Side-chain choices in a minibinder against a response regulator receiver

Target, a response regulator receiver from Hylemonella gracilis: MFEMLEWVIVIEFDPLVRALLVEWLEEIRPGVLSFDGRQVLPAVGASLVVVDLGNDRRQGADNIRRLRTLYPGVPLLGLSTQAREGIAAGGEAARRLGVDMLLPKPCERELLLQAARTLMAVT

Starting binder, 91 residues: MIERLRRIVRDNPDPRKNEDYMQAILGLAYFFAEVVEDAERNGVSEENRDQAEAALKAVRQFRRRYGDKLAEARELADLIIALAEEFLAAN

Predicted starting complex, target first:
Amino acid sequence: MFEMLEWVIVIEFDPLVRALLVEWLEEIRPGVLSFDGRQVLPAVGASLVVVDLGNDRRQGADNIRRLRTLYPGVPLLGLSTQAREGIAAGGEAARRLGVDMLLPKPCERELLLQAARTLMAVT
Amino acid sequence: MIERLRRIVRDNPDPRKNEDYMQAILGLAYFFAEVVEDAERNGVSEENRDQAEAALKAVRQFRRRYGDKLAEARELADLIIALAEEFLAAN
């Protein structure tokens, strides 16, 4: 019997932003995978999914439902141009989108790392 | 080559006993081994090909980023890449 292993998964269409998010998240732990959102995702264990919600609310909501099915119980950190800087972690906007936290794009490094550490909750 | 992968998967039933790099690549090994097993049992499907491509892309990222961290993990990554490429070329 095998247990699923934990990855940090980044889903971001912009290749430069995707590379930057991977670089930042590796400061917390090794084992980061990244995808552009148009690929089939592997069924592997994950400790966090960082997902760009894009500008289309319906597409973003559909993506979140798929991620909840593929990675059940895994924290989702959403990135959105519609999130206000400095406000939105864990709020009503995050709940409406179905993510556990919501951060603005462009996202500041320290804010991303703080949110990721909070969601991954080292005990 | 596939029998070598299956042996590695069998011999590592608890991946959490391994270093982080080995733990990570073993997860991808389990994923790909299941794709091959399903294809052998039920015939190759479009889903199997998509899953093999996903495994290949993920293992290539691992190999590129972490391949210098632990030789055992790199060797397993290279094995999975070779097997996934062979699977996709044949199917």
């Amino acid at each position: 019997m095998f247990e699923m292993l934990e990855w940090v998964i980044v889903i971001e269409f912009d290749p430069l932003v995707r590379a930057l998010l991977v670089e930042w998240l590796e400061e917390i732990r090794p084992g980061v995978l990244s995808f552009d959102g148009r690929q089939v995702l592997p069924a592997v264990g994950a400790s966090l999914v960082v997902v760009d919600l894009g500008n289309d609310r319906r597409q973003g909501a559909d993506n979140i439902r798929r991620l909840r099915t593929l990675y059940p119980g895994v924290p989702l950190l959403g990135l959105s141009t519609q999130a206000r800087e400095g406000i939105a972690a864990g709020g009503e906007a995050a709940r409406r989108l179905g993510v556990d936290m919501l951060l603005p794009k462009p996202c500041e490094r320290e804010l991303l790392l703080q949110a990721a550490r909070t969601l991954m909750a080292v005990t | 080559m596939i029998e070598r992968l299956r042996r590695i998967v069998r011999d590592n039933p608890d991946p959490r006993k391994n270093e982080d790099y080995m733990q990570a690549i073993l997860g991808l090994a389990y994923f790909f081994a299941e794709v091959v097993e399903d294809a052998e049992r039920n015939g190759v499907s479009e889903e199997n090909r998509d899953q093999a491509e996903a495994a290949l892309k993920a293992v290539r990222q691992f190999r590129r980023r972490y391949g210098d961290k632990l030789a055992e993990a790199r060797e397993l990554a290279d094995l999975i890449i070779a097997l996934a490429e062979e699977f996709l070329a044949a199917n």

The site on the target combines an N-terminal loop (Met1 to Leu5), strand residues (Trp7 and Val32 to Phe35), helix residues Val22 and Glu26, and loops around Pro30 and Pro42. The binder meets this largely nonpolar surface mainly with helices 2 and 3. All structures and outcomes here are computed, not measured. Each variant is built on and compared with the running best, initially the starting binder.

What does R16N+L26Y+A54K do?

Result: It ranks far worse, and no reliable complex is predicted. Binder Ala54, in helix 3, originally rests against target Val40, where a long, charged lysine may fit poorly, although the other substitutions could contribute.

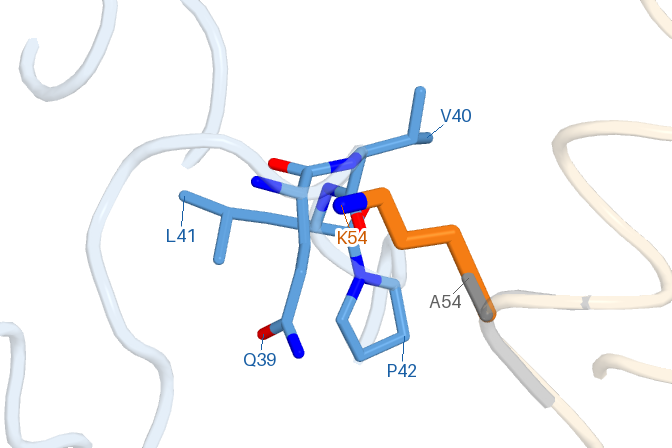
A54K is overlaid on the earlier pose near target Val40 and Pro42, with the old side chain gray, the new one orange and target residues blue. Dashes in these pictures mark polar contacts in a single prediction; the text goes by what most predictions agree on, which may be fewer bonds.

How does L28K+R65T fare?

Result: It scores far below the running best, with no dependable placement. Binder Leu28 had lain against target Trp7, while binder Arg65 touched target Val22 and formed a salt bridge with Glu26. Either placing a charge beside the ring or removing the charge pair could be costly.

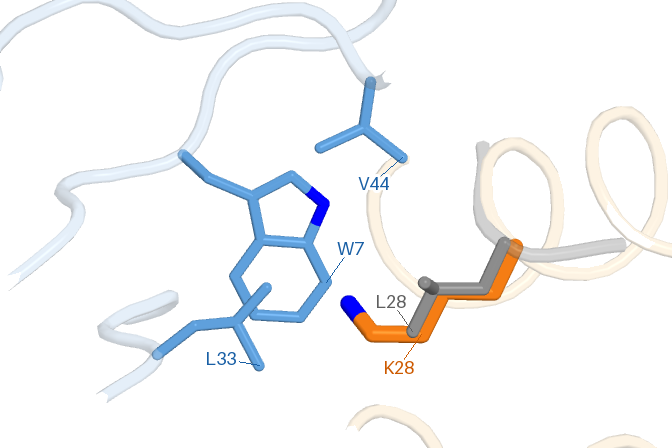
L28K is overlaid on the earlier pose beside target Trp7, Leu33 and Val44.

What follows from N12H+L26F?

Result: The pair is predicted to be neutral and is not kept. Binder loop position 12 still has no lasting contact. As the pose shifts, binder Phe26 reaches target Phe2 and binder Ala24 meets target Leu5, without evident benefit.

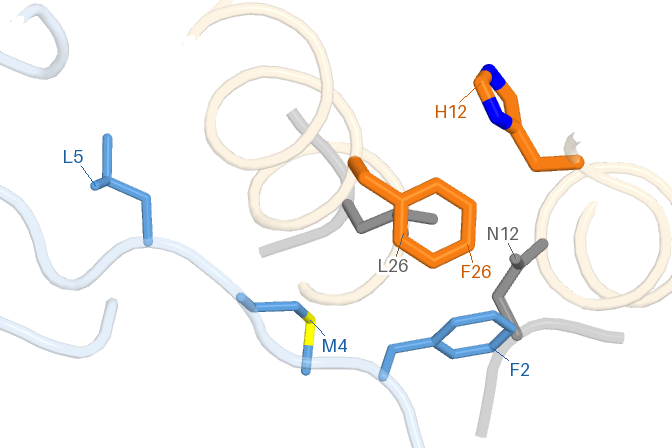
L26F and N12H are shown with target Phe2, Met4 and Leu5.

How does R16H+L26Y+R65H compare?

Result: It is expected to be a much weaker binder, and its pose is uncertain. Histidine is shorter than arginine and mostly uncharged, so losing the salt bridge to target Glu26 is one plausible cause.

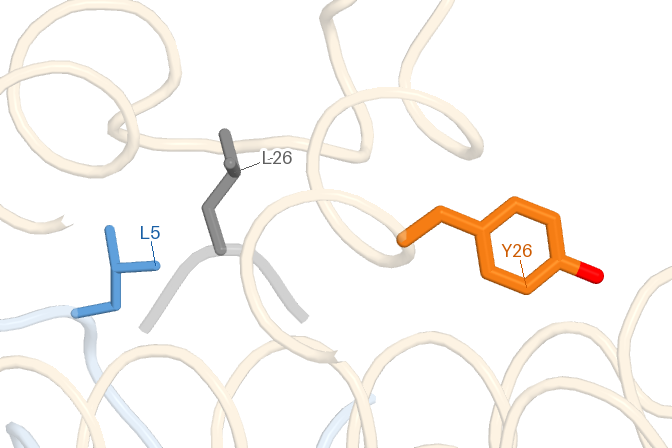
L26Y is overlaid on the earlier pose near target Leu5.

What about R16E+A24T?

Result: This variant is computed to be highly unfavorable, with no clear binding mode. Binder Arg16, in a loop, had grazed target Glu3 and Met4, so glutamate may bring charge repulsion. Branched threonine may also suit helix 2 poorly where binder Ala24 met target Trp7.

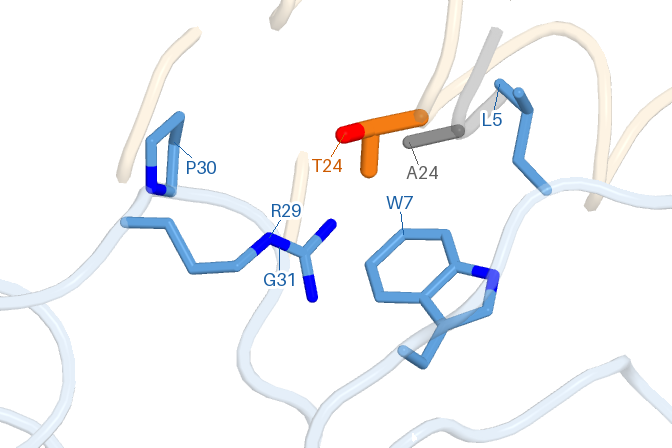
A24T is shown with target Leu5, Trp7 and Pro30.

Where does L26V+L28Y+Y30H rank?

Result: It ranks far worse and cannot be placed reliably. Two contacts from helix 2 are altered together, binder Leu28 with target Trp7 and binder Tyr30 with target Phe2, so no single cause can be assigned.

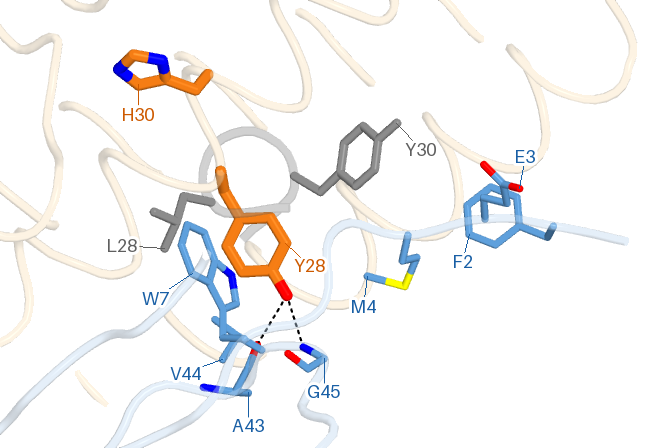
L28Y and Y30H are shown with target Phe2, Trp7 and Val44.

What happens with D20N+R65E?

Result: The pair is predicted to be strongly deleterious, leaving the pose unresolved. Binder Asp20 had only brushed target Pro30. The likelier cause is the charge reversal at binder position 65, which would face the negative target Glu26.

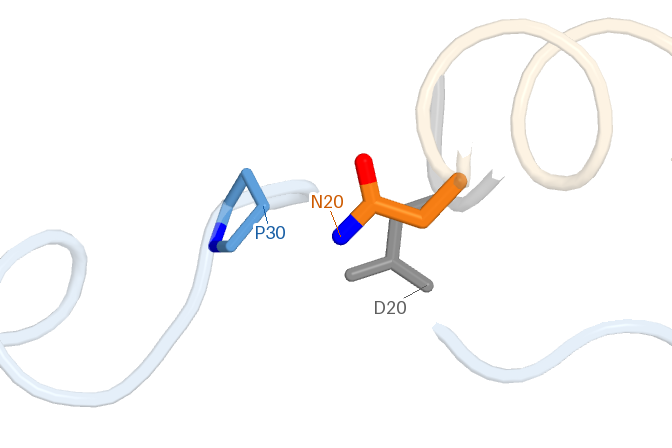
D20N is overlaid on the earlier pose near target Pro30.

What does D20P do alone?

Result: It scores above the starting binder and becomes the running best. This helix 2 position trades a faint contact with target Pro30 for one with Leu5, which does not explain the gain. Proline may help shape the start of the helix.

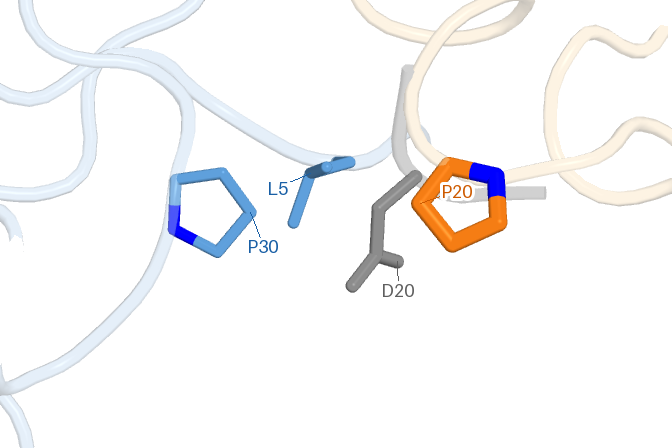
D20P is shown with target Leu5 and Pro30.

How does Y66N fare?

Result: It scores far below the running best. Binder Tyr66, in helix 3, had rested against target Glu26, Pro30 and Gly31, hydrogen bonding to Glu26 and the backbone of Gly31 and Val32. Asparagine merely skims target Pro30 and seems too short to replace this network. A new contact between binder Tyr21 and that proline does not compensate.

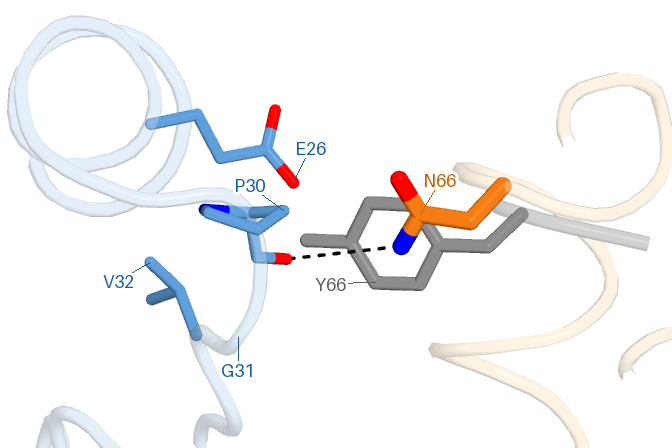
Y66N is shown with target Glu26, Pro30, Gly31 and Val32.

What is the effect of P13I+G27Y?

Result: It ranks about level and is set aside. Binder loop position 13 loses a faint touch on target Phe2. In helix 2, binder Tyr27 hydrogen bonds to target Glu6 and lies against Glu6, Val44 and Gly45. Further contacts appear nearby, yet the additions bring no clear predicted gain.

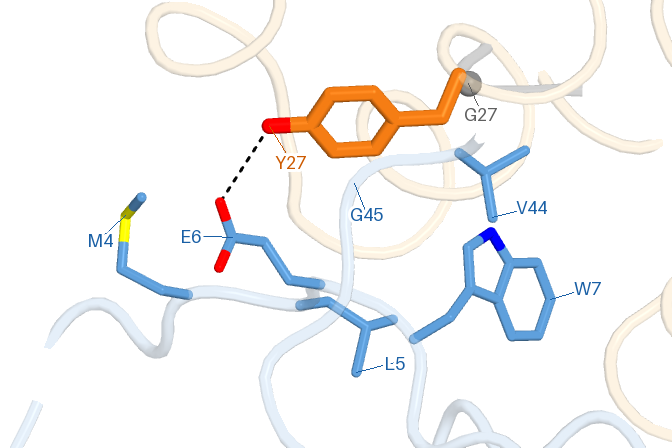
G27Y is shown with target Glu6, Val44 and Gly45.

What about P13W+D50F?

Result: A much weaker binder is expected, with no trustworthy pose. Binder Pro13 had been close to target Phe2, and binder Asp50 sat against target Val40. Either large aromatic replacement might crowd its surroundings.

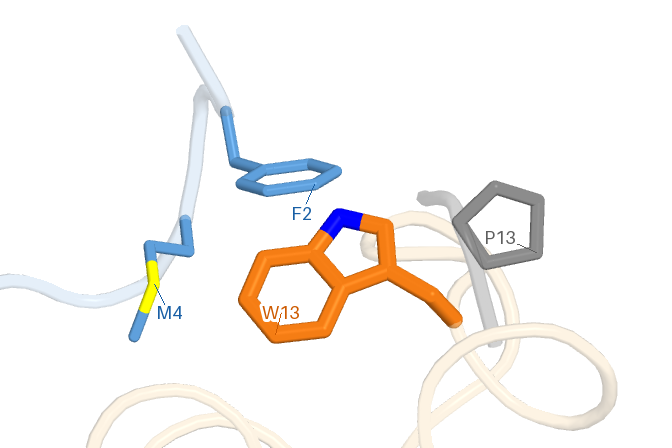
P13W is overlaid on the earlier pose near target Phe2 and Met4.

How does Q61Y compare?

Result: It is computed to be highly unfavorable, and the complex becomes uncertain. Binder Gln61, in helix 3, had contacted target Leu33 and hydrogen bonded to the side chain and backbone of Ser34. A bulky ring probably cannot reproduce the amide's geometry against this strand.

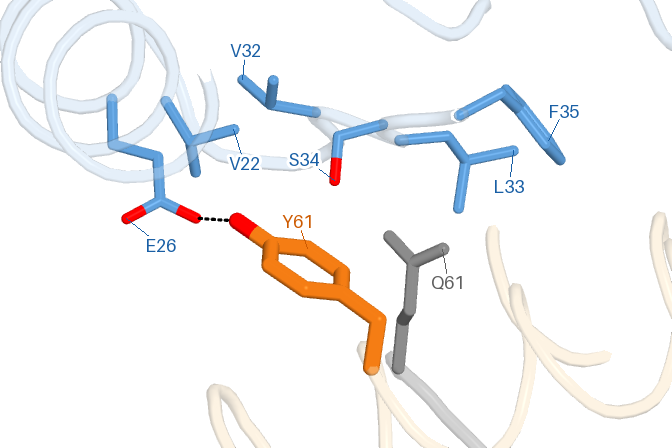
Q61Y is shown with target Leu33, Ser34 and Phe35.

What follows from Y30E+R65N?

Result: The variant ranks worse. Binder Glu30 loses the tyrosine's contact with target Phe2, and binder Asn65 hardly reaches target Glu26, ending the salt bridge. Either loss could matter.

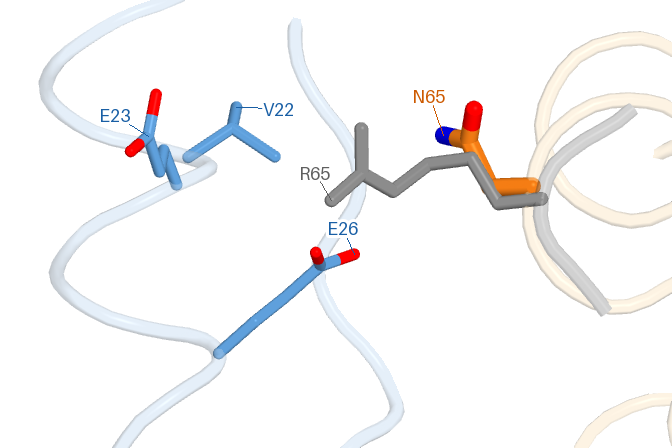
R65N is shown with target Val22, Glu23 and Glu26.

What does A24M+G27N+K57M do?

Result: It is predicted to be beneficial, and all three substitutions join D20P in the running best. Binder Met24 keeps the contact with target Trp7, binder Asn27 adds a hydrogen bond to the backbone of target Leu5, and binder Met57 settles against target Gln39, which lysine only grazed. Contacts with target Pro42 and Val44 also grow, although binder Tyr66 loses its bond to target Val32. A closer overall fit may explain the gain, but no substitution is isolated.

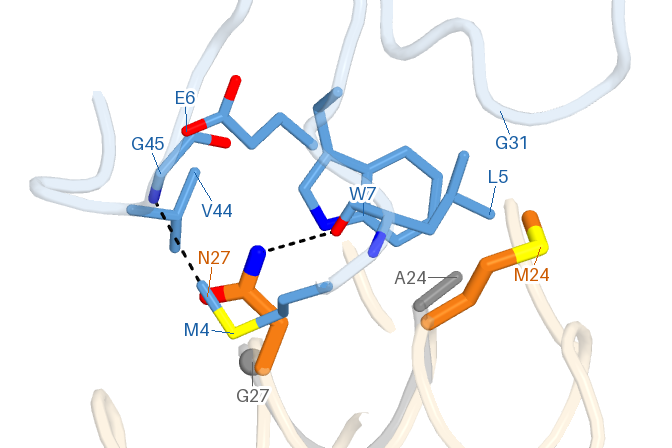
A24M and G27N are shown with target Leu5, Trp7 and Val44.

Where does R65V rank?

Result: It scores below the running best. Valine scarcely reaches target Glu26 and cannot pair with its charge. This lone substitution supports the inference that the salt bridge matters, consistent with the earlier variants that replace binder Arg65.

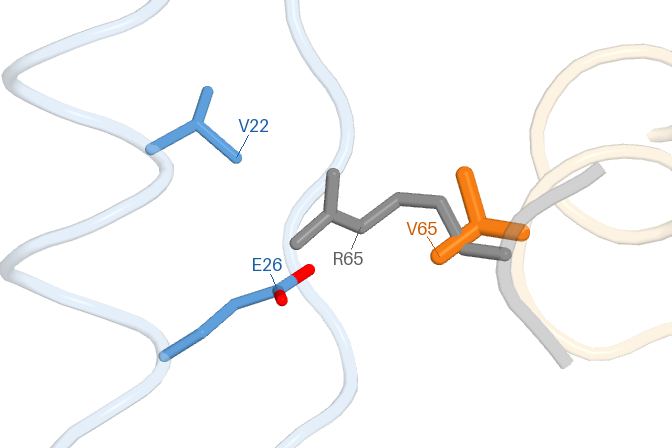
R65V is shown with target Val22 and Glu26.

How does N18H+F31L fare?

Result: It is computed to be favorable, and both substitutions are kept. In helix 2, binder Leu31 covers target Pro42, Ala43 and Val44, as phenylalanine did. Binder His18, in the loop, now lightly touches target Phe2, which binder Glu19 also meets. Binder Arg16 leaves target Glu3, contacts Met1 and forms a backbone-to-backbone hydrogen bond with Phe2. Better seating of the loop may be responsible, through either substitution.

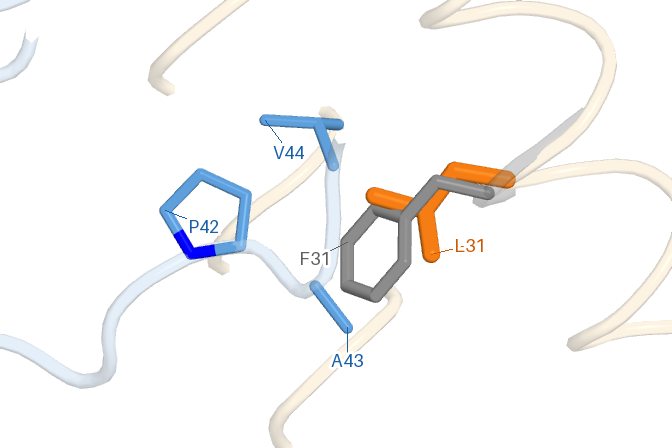
F31L is shown with target Pro42, Ala43 and Val44.

The overall best design carries N18H+D20P+A24M+G27N+F31L+K57M. It ranks far better than the start, and its interface is predicted with confidence.

Final sequence: MIERLRRIVRDNPDPRKHEPYMQMILNLAYLFAEVVEDAERNGVSEENRDQAEAALMAVRQFRRRYGDKLAEARELADLIIALAEEFLAAN

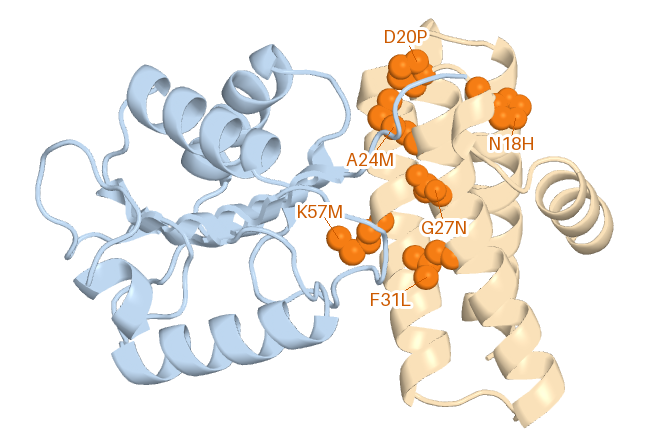
The whole final complex is shown with the target pale blue, the binder pale orange and the substituted side chains as orange spheres.

For this target, the predictions favor nonpolar cover with well-placed polar anchors. Binder Met24, Leu28 and Phe62 surround target Trp7, and binder Leu31 covers target Pro42 to Val44. Small alanines at binder positions 54 and 58 face target Val40 and Leu33, while binder Met57 lies against target Gln39. Proline is favored at binder position 20, beside a loop that engages the target's N-terminus.

The clearest evidence concerns binder helix 3: an amide at 61 for target Ser34, a long positive side chain at 65 for target Glu26, and tyrosine at 66 for that glutamate and the nearby backbone. The predictions disfavor every tested replacement of these three. Less certainly, because the substitutions come in combinations, they also disfavor lysine at binder positions 28 or 54, aromatic bulk at 28 or 50, and loss of binder Arg16 or Tyr30.